The target was a bacterial transcriptional regulator of the Rrf2 family. Its site combined helices, a short strand and nearby loops, with an arginine-rich stretch beside a largely acidic one.

Target sequence: MKVSTRAEYGLRALMDLASHYGEGPVQSHDIAVRQGLPEPYLNQLMTSLRRAGLVTSKRGPTGGHVLSRAPEAIMLREAFDVLEGPAAPWWCVETDDPECIYAAGCGLRPIWQAINQAVERVLGETSLADIARVRQPAARM

Starting antibody Fv: VH: QITLKESGPTLVKPTQTLTLTCTFSGFSLSTYGMGVSWIRQPPGKALEWLALIWSFDTKHNNPSLKSRLTVTKDTSKNQVVLTMTNMDPVDTATYYCARLHLDSPLDYWGQGTLVTVSS VL: DIQMTQSPSSLSTSVGDRVTITCRASQGIDNELAWYQQKPGKAPKLLIYEASKLQSGVASRFSGSGSGTDFTFTISSLQPEDVATYFCQQDFDVHTTFGQGTKLEIK

Co-folded model of the target and the binder:
């Protein structure tokens, strides 16, 4: 399974917002610098994240972006759905797609279903807070 | 041709639950970034947004009504259902469903259905 | 939430006149503003989106301009069929909000 550039860069932006949650609005430039993202592309992602309701934004000198809910309340399932939708390699599992040449009687379908369910479980049980906590290095003395 | 149509009861009593169905054609909620929103308009008053459901299952309710609202979809039937609990006479309004996309605002609206809440 | 204030609340002009309606947002919304026409007993119809883009199938006498907080809707030459109430809407925030409307009448 391959995560798109849109999903990767979007998740990095959301993780940065999660890491700074409660510290006031975060500007796109600062996210771009910290995460190593192209700022014009980040601005397009932020527009999509705002319209989808994952991010709230304000303009002006004290403005910026914040997550619309606490990082603990936003699961990877929701973030991934906004950024790209269902996992592509399991299309014959997600629908009874007539384009699957093995649709009826497929011996591999139960295996793909089990793998897809495991992926969906991880996405549904992992929050933005979980990801932000992993990225924070232990303090060095 | 893109169309939406609201259906459900036109008269409910206070405290009852309202269930409205939006049935649409000419587009699908299987299309990425597509959404359906519910908006109401009390007689002679401004439009008020109620709820939104996206093709990717993310939902949003108006915070002032959030505990009263449930929105669901059935993509195979091209339907979105709004449920609103504990109806009150102040909820008397015309209820619309409308289509949106991540890239565009509410571009197609249903004809609306007037829901009157009275004893 | 983001409040939208329209001006004027009502307007009465003659066929052929230029009509101007303004909308102000309580905070910056970039170009994320739409204009709708609503005739009595009908659903709103989208005319303008992204502040200035004309929706497909909408007459070219309708136009919009502005960005940030101040927006203008214009009918270049009023026609009899343009009698309606006009609303602005911000879709910058998921909690979209609408102006109170401007009722347009013909003398």
């Amino acid at each position: 399974m391959k995560v798109s550039t849109r999903a990767e860069y979007g998740l990095r932006a959301l993780m940065d917002l999660a890491s700074h949650y409660g510290e006031g609005p975060v500007q796109s430039h600062d996210i771009a610098v910290r995460q190593g993202l192209p700022e014009p592309y980040l601005n397009q992602l932020m527009t999509s994240l705002r319209r989808a309701g994952l991010v709230t934004s304000k303009r002006g000198p004290t403005g910026g972006h914040v997550l619309s809910r606490a990082p603990e309340a936003i699961m990877l399932r929701e973030a991934f759905d906004v950024l790209e939708g269902p996992a592509a390699p399991w299309w014959c599992v997600e629908t009874d797609d007539p384009e699957c040449i093995y649709a009826a009687g497929c011996g591999l379908r139960p295996i793909w279903q089990a793998i897809n369910q495991a992926v969906e479980r991880v996405l549904g049980e992992t929050s933005l807070a979980d990801i932000a906590r992993v990225r924070q290095p232990a303090a060095r003395m | 041709q893109i169309t939406l149509k609201e259906s459900g009861p036109t008269l409910v009593k206070p405290t009852q639950t309202l269930t409205l169905t939006c049935t649409f054609s000419g587009f699908s909620l299987s299309t990425y970034g597509m959404g359906v929103s519910w908006i109401r308009q009390p007689p002679g008053k401004a439009l008020e947004w109620l709820a939104l459901i996206w093709s990717f299952d993310t939902k949003h309710n108006n915070p002032s009504l959030k505990s009263r609202l449930t929105v669901t979809k059935d993509t195979s039937k091209n339907q979105v259902v709004l449920t609103m609990t504990n109806m009150d006479p102040v909820d008397t309004a015309t209820y619309y469903c409308a289509r949106l996309h991540l890239d565009s605002p509410l571009d197609y609206w249903g004809q609306g259905t007037l829901v009157t809440v009275s004893s | 939430d983001i409040q939208m204030t329209q001006s004027p609340s009502s307007l009465s002009t003659s066929v052929g006149d230029r009509v101007t309606i303004t909308c102000r947002a309580s905070q910056g919304i970039d170009n994320e503003l739409a204009w709708y026409q609503q005739k009595p007993g009908k659903a709103p119809k989208l005319l303008i989106y992204e502040a200035s883009k004309l929706q497909s199938g909408v007459a070219s006498r309708f136009s919009g301009s502005g960005s940030g907080t101040d927006f203008t809707f214009t009918i270049s030459s009023l026609q009899p069929e343009d009698v309606a109430t006009y609303f602005c809407q911000q879709d910058f925030d998921v909690h979209t909000t609408f102006g109170q409307g401007t009722k347009l009448e013909i003398k």

Numbering is sequential along each chain, and residues without a heavy-chain or light-chain label belong to the target. All structures and binding effects described here were predicted by a model, not measured in a laboratory.

At the start, the light chain faced Arg50, Arg51 and Arg59, while the heavy chain covered Ala52 and reached Asp81, Val82 and Glu84. A script chose the swaps, applying each set to the best design so far.

## Design 1: light-chain 30

Light-chain p.Asp30Glu underperformed the starting antibody in silico and was dropped. The aspartate, in CDR-L1, had formed a salt bridge with Arg59, whereas the variant could not be placed reliably on the target. Glutamate keeps the charge but adds a methylene, so reach or flexibility may have mattered.

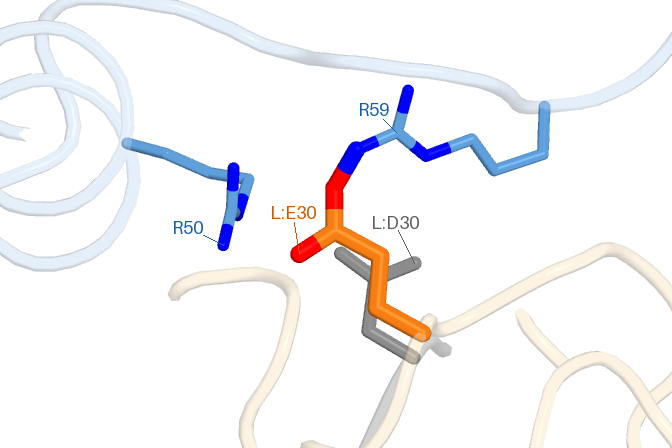
Light-chain p.Asp30Glu near Arg50 and Arg59, with the old side chain gray, the new one orange and target residues blue. Here and below, any dashes link polar atoms that lie close in one sampled model; the text counts only contacts that most of the models share.

## Design 2: both CDR3 loops

With heavy-chain p.Asp103Lys + light-chain p.Phe92Ile, the modelled interaction got weaker, so the start stayed. The aspartate had only grazed Arg51, while the phenylalanine lay against Arg50 and Ser57 and hydrogen-bonded to Arg50 through its backbone. No dependable pose emerged. A positive charge near arginine or the loss of a flat ring could have been responsible.

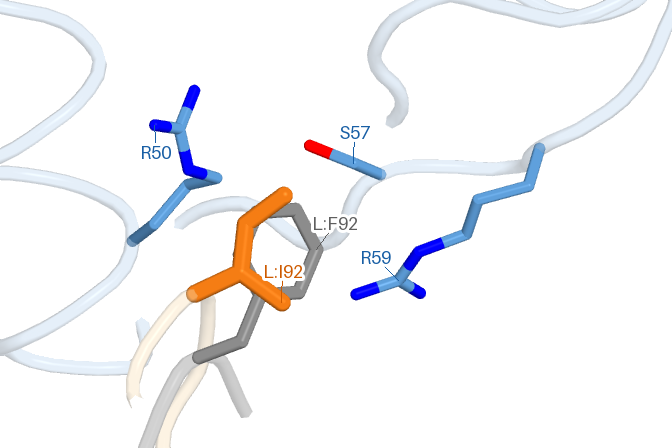
Light-chain p.Phe92Ile beside Arg50, Ser57 and Arg59.

## Design 3: heavy-chain 56

Heavy-chain p.Phe56Val was inferior to the start by the score and was discarded. This CDR-H2 ring had covered Ala52, Asp81 and Val82. Valine was probably too short to span that surface, although the variant's placement was too uncertain to confirm it.

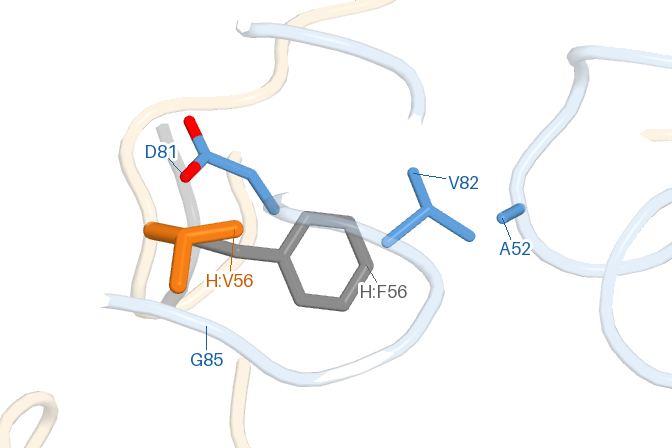
Heavy-chain p.Phe56Val laid onto the earlier pose, near Ala52, Asp81 and Val82.

## Design 4: heavy-chain 104

Heavy-chain p.Ser104Trp outperformed the start in silico and became the best design so far. Neither side chain at this CDR-H3 position touched the target consistently, and heavy-chain Tyr32 lost its packing against Glu84. The contacts did not explain the gain.

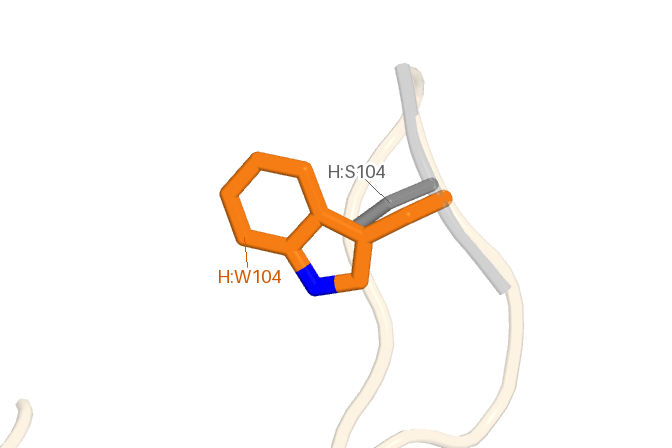
Heavy-chain p.Ser104Trp, with no target residue near enough to draw.

## Design 5: heavy-chain 33, 54 and 60

Heavy-chain p.Gly33Arg + p.Trp54Tyr + p.His60Arg was superior to design 4 by the score, and all three swaps were kept. In CDR-H2, heavy-chain Arg60 retained histidine's hydrogen bond to the Ala52 backbone and its contact with Gly53, and added a salt bridge to Glu78 despite nearby Arg69. Heavy-chain Tyr54 traded tryptophan's Ala52 contacts for a hydrogen bond to the Arg51 backbone. In CDR-H1, heavy-chain Arg33 approached the like-charged Arg6, where glycine had made no lasting contact.

Elsewhere, heavy-chain Tyr32 gained contacts with Asp81 and Glu84, the backbone of heavy-chain Asp103 bonded to Arg51, and heavy-chain Phe56 left Ala52. The salt bridge plausibly helped, but no swap was isolated.

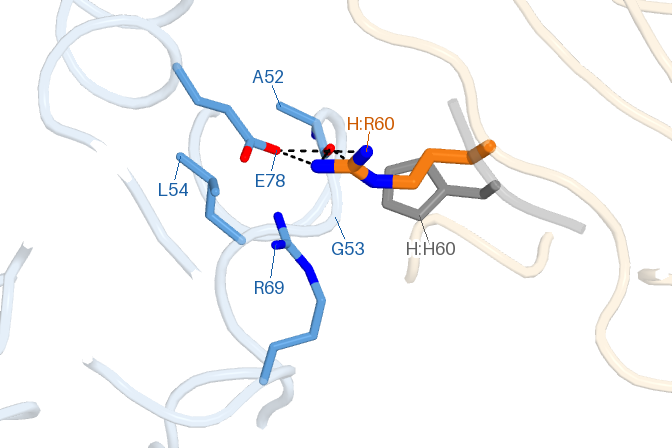
Heavy-chain p.His60Arg among Ala52, Gly53, Arg69 and Glu78.

## Design 6: heavy-chain 32, light-chain 93

The modelled interaction became far weaker with heavy-chain p.Tyr32Arg + light-chain p.Asp93Lys, so design 5 stood. The tyrosine had hydrogen-bonded to the backbones of Asp81, Val82 and Glu84 and rested along Glu84 to Pro86. The CDR-L3 aspartate had just brushed Arg50. With no trustworthy new pose, repulsion between lysine and Arg50 remained only one possible cause.

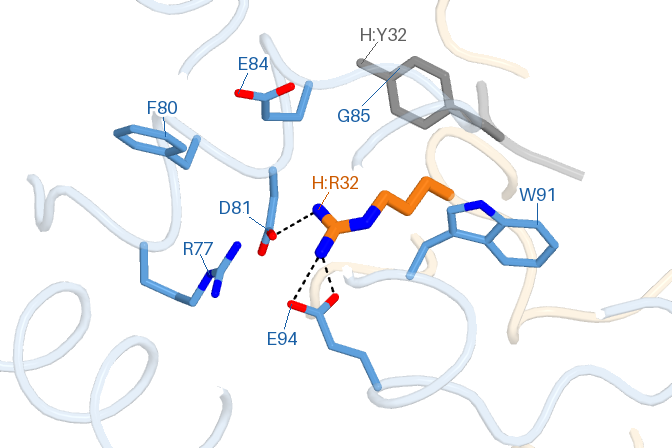
Heavy-chain p.Tyr32Arg with Asp81, Glu84, Gly85 and neighboring target residues.

## Design 7: light-chain 32 and 92

Light-chain p.Glu32Val + p.Phe92Asp greatly underperformed design 5 in silico and was rejected. The CDR-L1 glutamate had supplied a hydrogen bond to Thr47 and a salt bridge to Arg51, while the CDR-L3 ring covered Arg50, Ser57 and Arg59. The model found no convincing arrangement afterward. Adding an acid at one position apparently could not offset losing both the original acid and the ring.

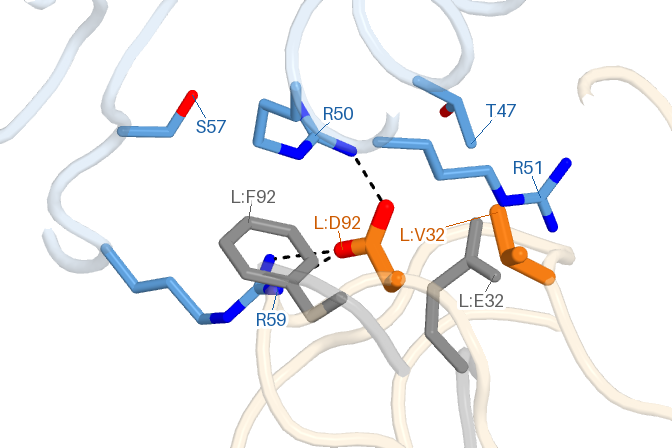
Light-chain p.Glu32Val + p.Phe92Asp facing Thr47, Arg50, Arg51, Ser57 and Arg59.

## Design 8: heavy-chain 58, light-chain 32

Heavy-chain p.Thr58Val + light-chain p.Glu32Asp strengthened the modelled interaction, replacing design 5 as the best design so far. The shorter acid gave up Thr47 but bridged both Arg50 and Arg51, as glutamate had at the start. The CDR-H2 valine added a glancing contact with Val82 to threonine's faint ones with Ala52 and Glu78. Regaining Arg50 seemed the likelier benefit, though the swaps were not separated.

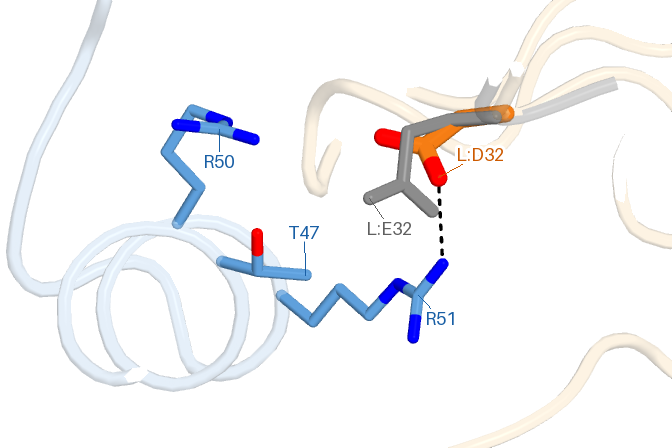
Light-chain p.Glu32Asp beside Thr47, Arg50 and Arg51.

## Design 9: CDR-H2 and CDR-L1

By the score, heavy-chain p.Val58Pro + p.Arg60Tyr + light-chain p.Gln27Tyr was far inferior to design 8, which was retained. The arginine had engaged Ala52, Gly53 and Glu78, the valine had made only faint contacts, and the glutamine had leaned on Lys58. The new pose was unresolved. Tyrosine cannot replace a salt bridge, and proline may also have distorted the loop.

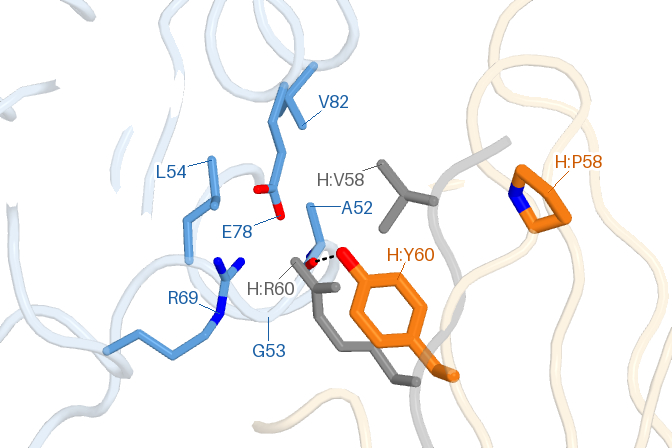
Heavy-chain p.Val58Pro + p.Arg60Tyr near Ala52, Arg69, Glu78 and Val82.

## Design 10: heavy-chain 32 and 57

Heavy-chain p.Tyr32Ser + p.Asp57Tyr outperformed design 8 in silico and was carried forward. Serine surrendered the old tyrosine's hydrogen bonds and packing, merely skimming Pro86. The new CDR-H2 tyrosine settled against Arg77, where aspartate had made no stable contact.

Heavy-chain Ser55 now hydrogen-bonded to Asp81 and packed against it and Pro86, while heavy-chain Tyr54 lost its Arg51 bond and heavy-chain Phe56 left Asp81. The pair seemed to let CDR-H2 reseat, perhaps aided by removing a negative charge near the acidic stretch.

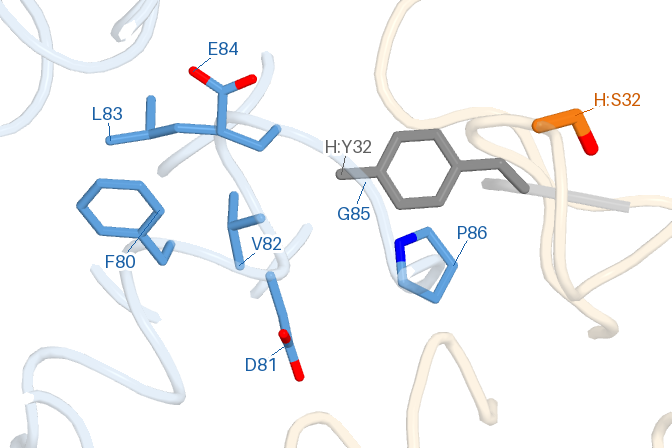
Heavy-chain p.Tyr32Ser alongside the target segment from Phe80 to Pro86.

## Design 11: heavy-chain 32 and 33

Heavy-chain p.Ser32Tyr + p.Arg33Gly made the modelled interaction much weaker than in design 10 and was dropped. Both swaps restored starting residues. Tyrosine again bonded to the Val82 backbone and touched Glu84 and Gly85, but glycine lost arginine's packing against Glu84.

Heavy-chain Ser55 also left Pro86, and hydrogen bonds from heavy-chain Asp103 to Ser48 and light-chain Val94 to Arg50 disappeared. Local gains were apparently outweighed by losses across the interface.

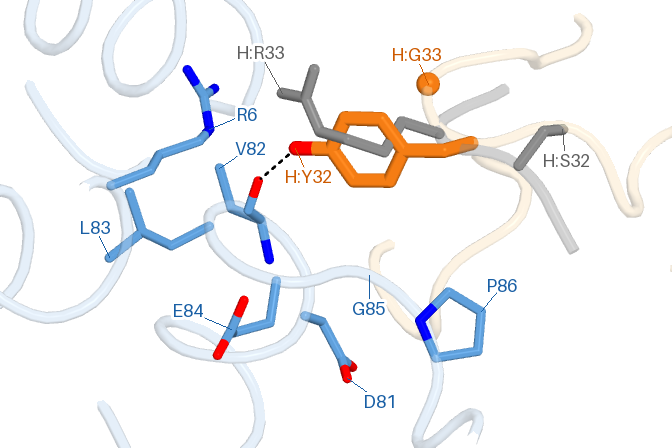
Heavy-chain p.Ser32Tyr + p.Arg33Gly near Arg6, Val82, Glu84 and Gly85.

## Design 12: heavy-chain 33

Heavy-chain p.Arg33Lys was about level by the score, leaving design 10 in place. Lysine remained near Arg6 but lacked arginine's packing against Glu84. That contact therefore seemed dispensable, at least with another long, positive side chain present.

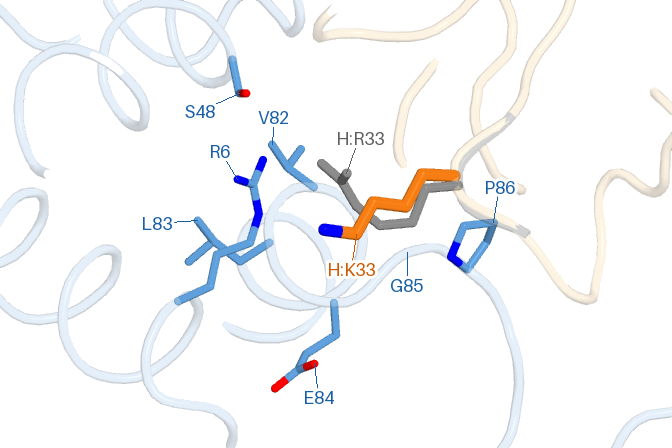
Heavy-chain p.Arg33Lys with Arg6, Ser48 and Glu84.

## Design 13: heavy-chain 33, light-chain 91

In silico, heavy-chain p.Arg33Gly + light-chain p.Asp91Gly underperformed design 10 by a wide margin and was discarded. The arginine had rested on Glu84, and the CDR-L3 aspartate had held Arg51 through a salt bridge, packing and a backbone hydrogen bond. The variant had no reliable placement. Glycines remove side chains and can loosen loops, and either effect could have contributed.

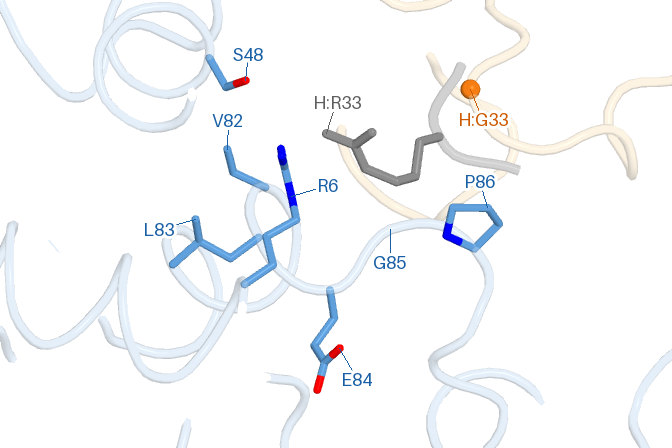
Heavy-chain p.Arg33Gly near Arg6, Ser48 and Glu84.

## Design 14: heavy-chain 60, light-chain 28

Heavy-chain p.Arg60Gln + light-chain p.Gly28Thr was far inferior by the score, and design 10 stayed. Glutamine preserved the Ala52 backbone bond and removed the like charge near Arg69, but lost the Glu78 salt bridge. In CDR-L1, threonine pressed against Arg59, which glycine had hardly reached, while light-chain Asp30 lost its packing there. The missing bridge was a plausible cause, though the light-chain shift could also have hurt.

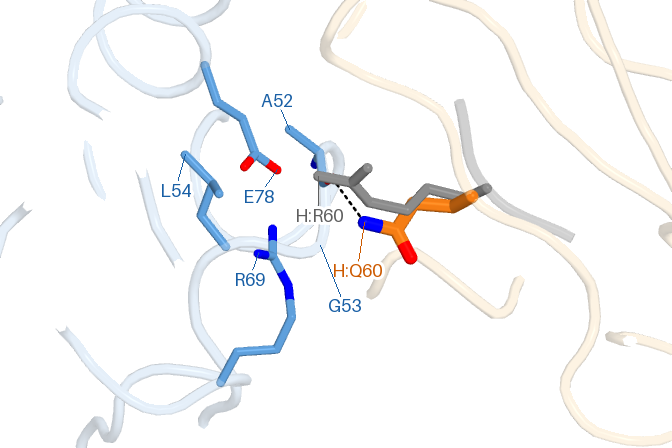
Heavy-chain p.Arg60Gln among Ala52, Arg69 and Glu78.

## Design 15: heavy-chain 58, light-chain 93

Relative to design 10, the modelled interaction weakened sharply with heavy-chain p.Val58Leu + light-chain p.Asp93Tyr, and neither was kept. Leucine retained Glu78, exchanged Val82 for Ala52 and made a backbone hydrogen bond to Asp81. Tyrosine, like the aspartate before it, only grazed Arg50 and Arg51. Heavy-chain Ser55 lost Pro86, and light-chain Phe92 lost Arg59. Extra bulk may have shifted the loops, or the acid may have offered useful longer-range attraction.

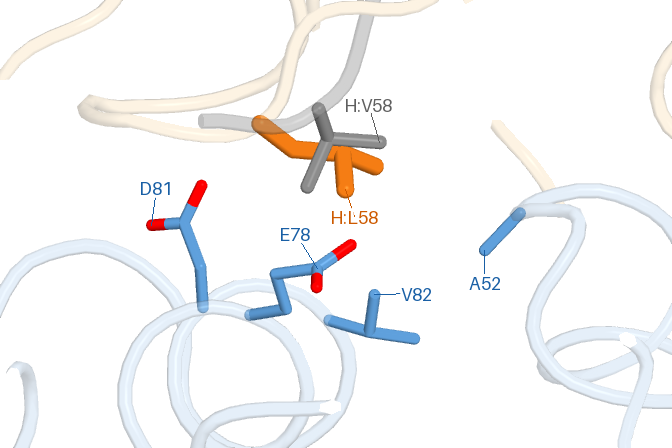
Heavy-chain p.Val58Leu beside Ala52, Glu78, Asp81 and Val82.

## Design 16: heavy-chain 52, 54 and 55

Heavy-chain p.Leu52Gly + p.Tyr54Ile + p.Ser55Arg heavily underperformed design 10 in silico and was rejected. The leucine had scarcely met Arg51, but the tyrosine had spanned Asp81, Val82, Gly85 and Pro86, and the serine had hydrogen-bonded to Asp81. No credible pose remained. This close fit may not have tolerated losing a ring and gaining a bulky arginine, even one complementary in charge.

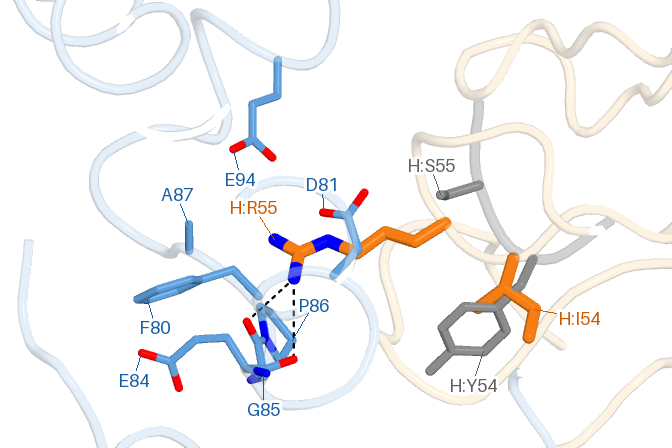
Heavy-chain p.Tyr54Ile + p.Ser55Arg near Asp81, Glu84, Gly85 and Pro86.

## What the predictions favored

Design 10 was the overall best, far superior to the start by the score, with moderate confidence in its predicted interface. It carried heavy-chain p.Tyr32Ser + p.Gly33Arg + p.Trp54Tyr + p.Asp57Tyr + p.Thr58Val + p.His60Arg + p.Ser104Trp and light-chain p.Glu32Asp.

Final sequence: VH: QITLKESGPTLVKPTQTLTLTCTFSGFSLSTSRMGVSWIRQPPGKALEWLALIYSFYVKRNNPSLKSRLTVTKDTSKNQVVLTMTNMDPVDTATYYCARLHLDWPLDYWGQGTLVTVSS VL: DIQMTQSPSSLSTSVGDRVTITCRASQGIDNDLAWYQQKPGKAPKLLIYEASKLQSGVASRFSGSGSGTDFTFTISSLQPEDVATYFCQQDFDVHTTFGQGTKLEIK

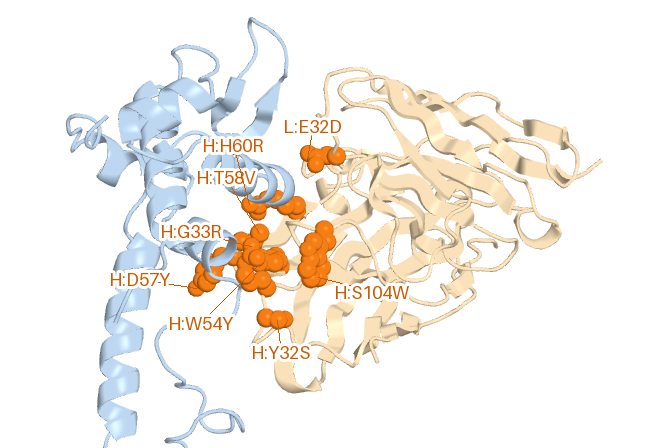
The whole final complex, with the target pale blue, the binder pale orange and side chains changed from the start as orange spheres.

Against Arg50, Arg51 and Arg59, the predictions favored short acids at light-chain 30, 32 and 91, with an aromatic ring at light-chain 92. Light-chain Val94 and heavy-chain Leu102 added nonpolar packing and backbone bonds, while heavy-chain Asp103 engaged Arg6 and Ser48.

Along Arg77 to Pro86, they favored heavy-chain rings at 54 and 57, a small polar residue at 55, a compact valine at 58 and an arginine at 60 to reach Glu78. Heavy-chain Ser32 fared well beside either arginine or lysine, and heavy-chain Trp104 helped without an evident contact.

The predictions argued against removing acids near the arginines, lengthening light-chain Asp30, neutralizing heavy-chain Arg60, crowding CDR-H2 or replacing contacting side chains with glycine. Most of these preferences came from combined swaps, so they were less certain for any single position.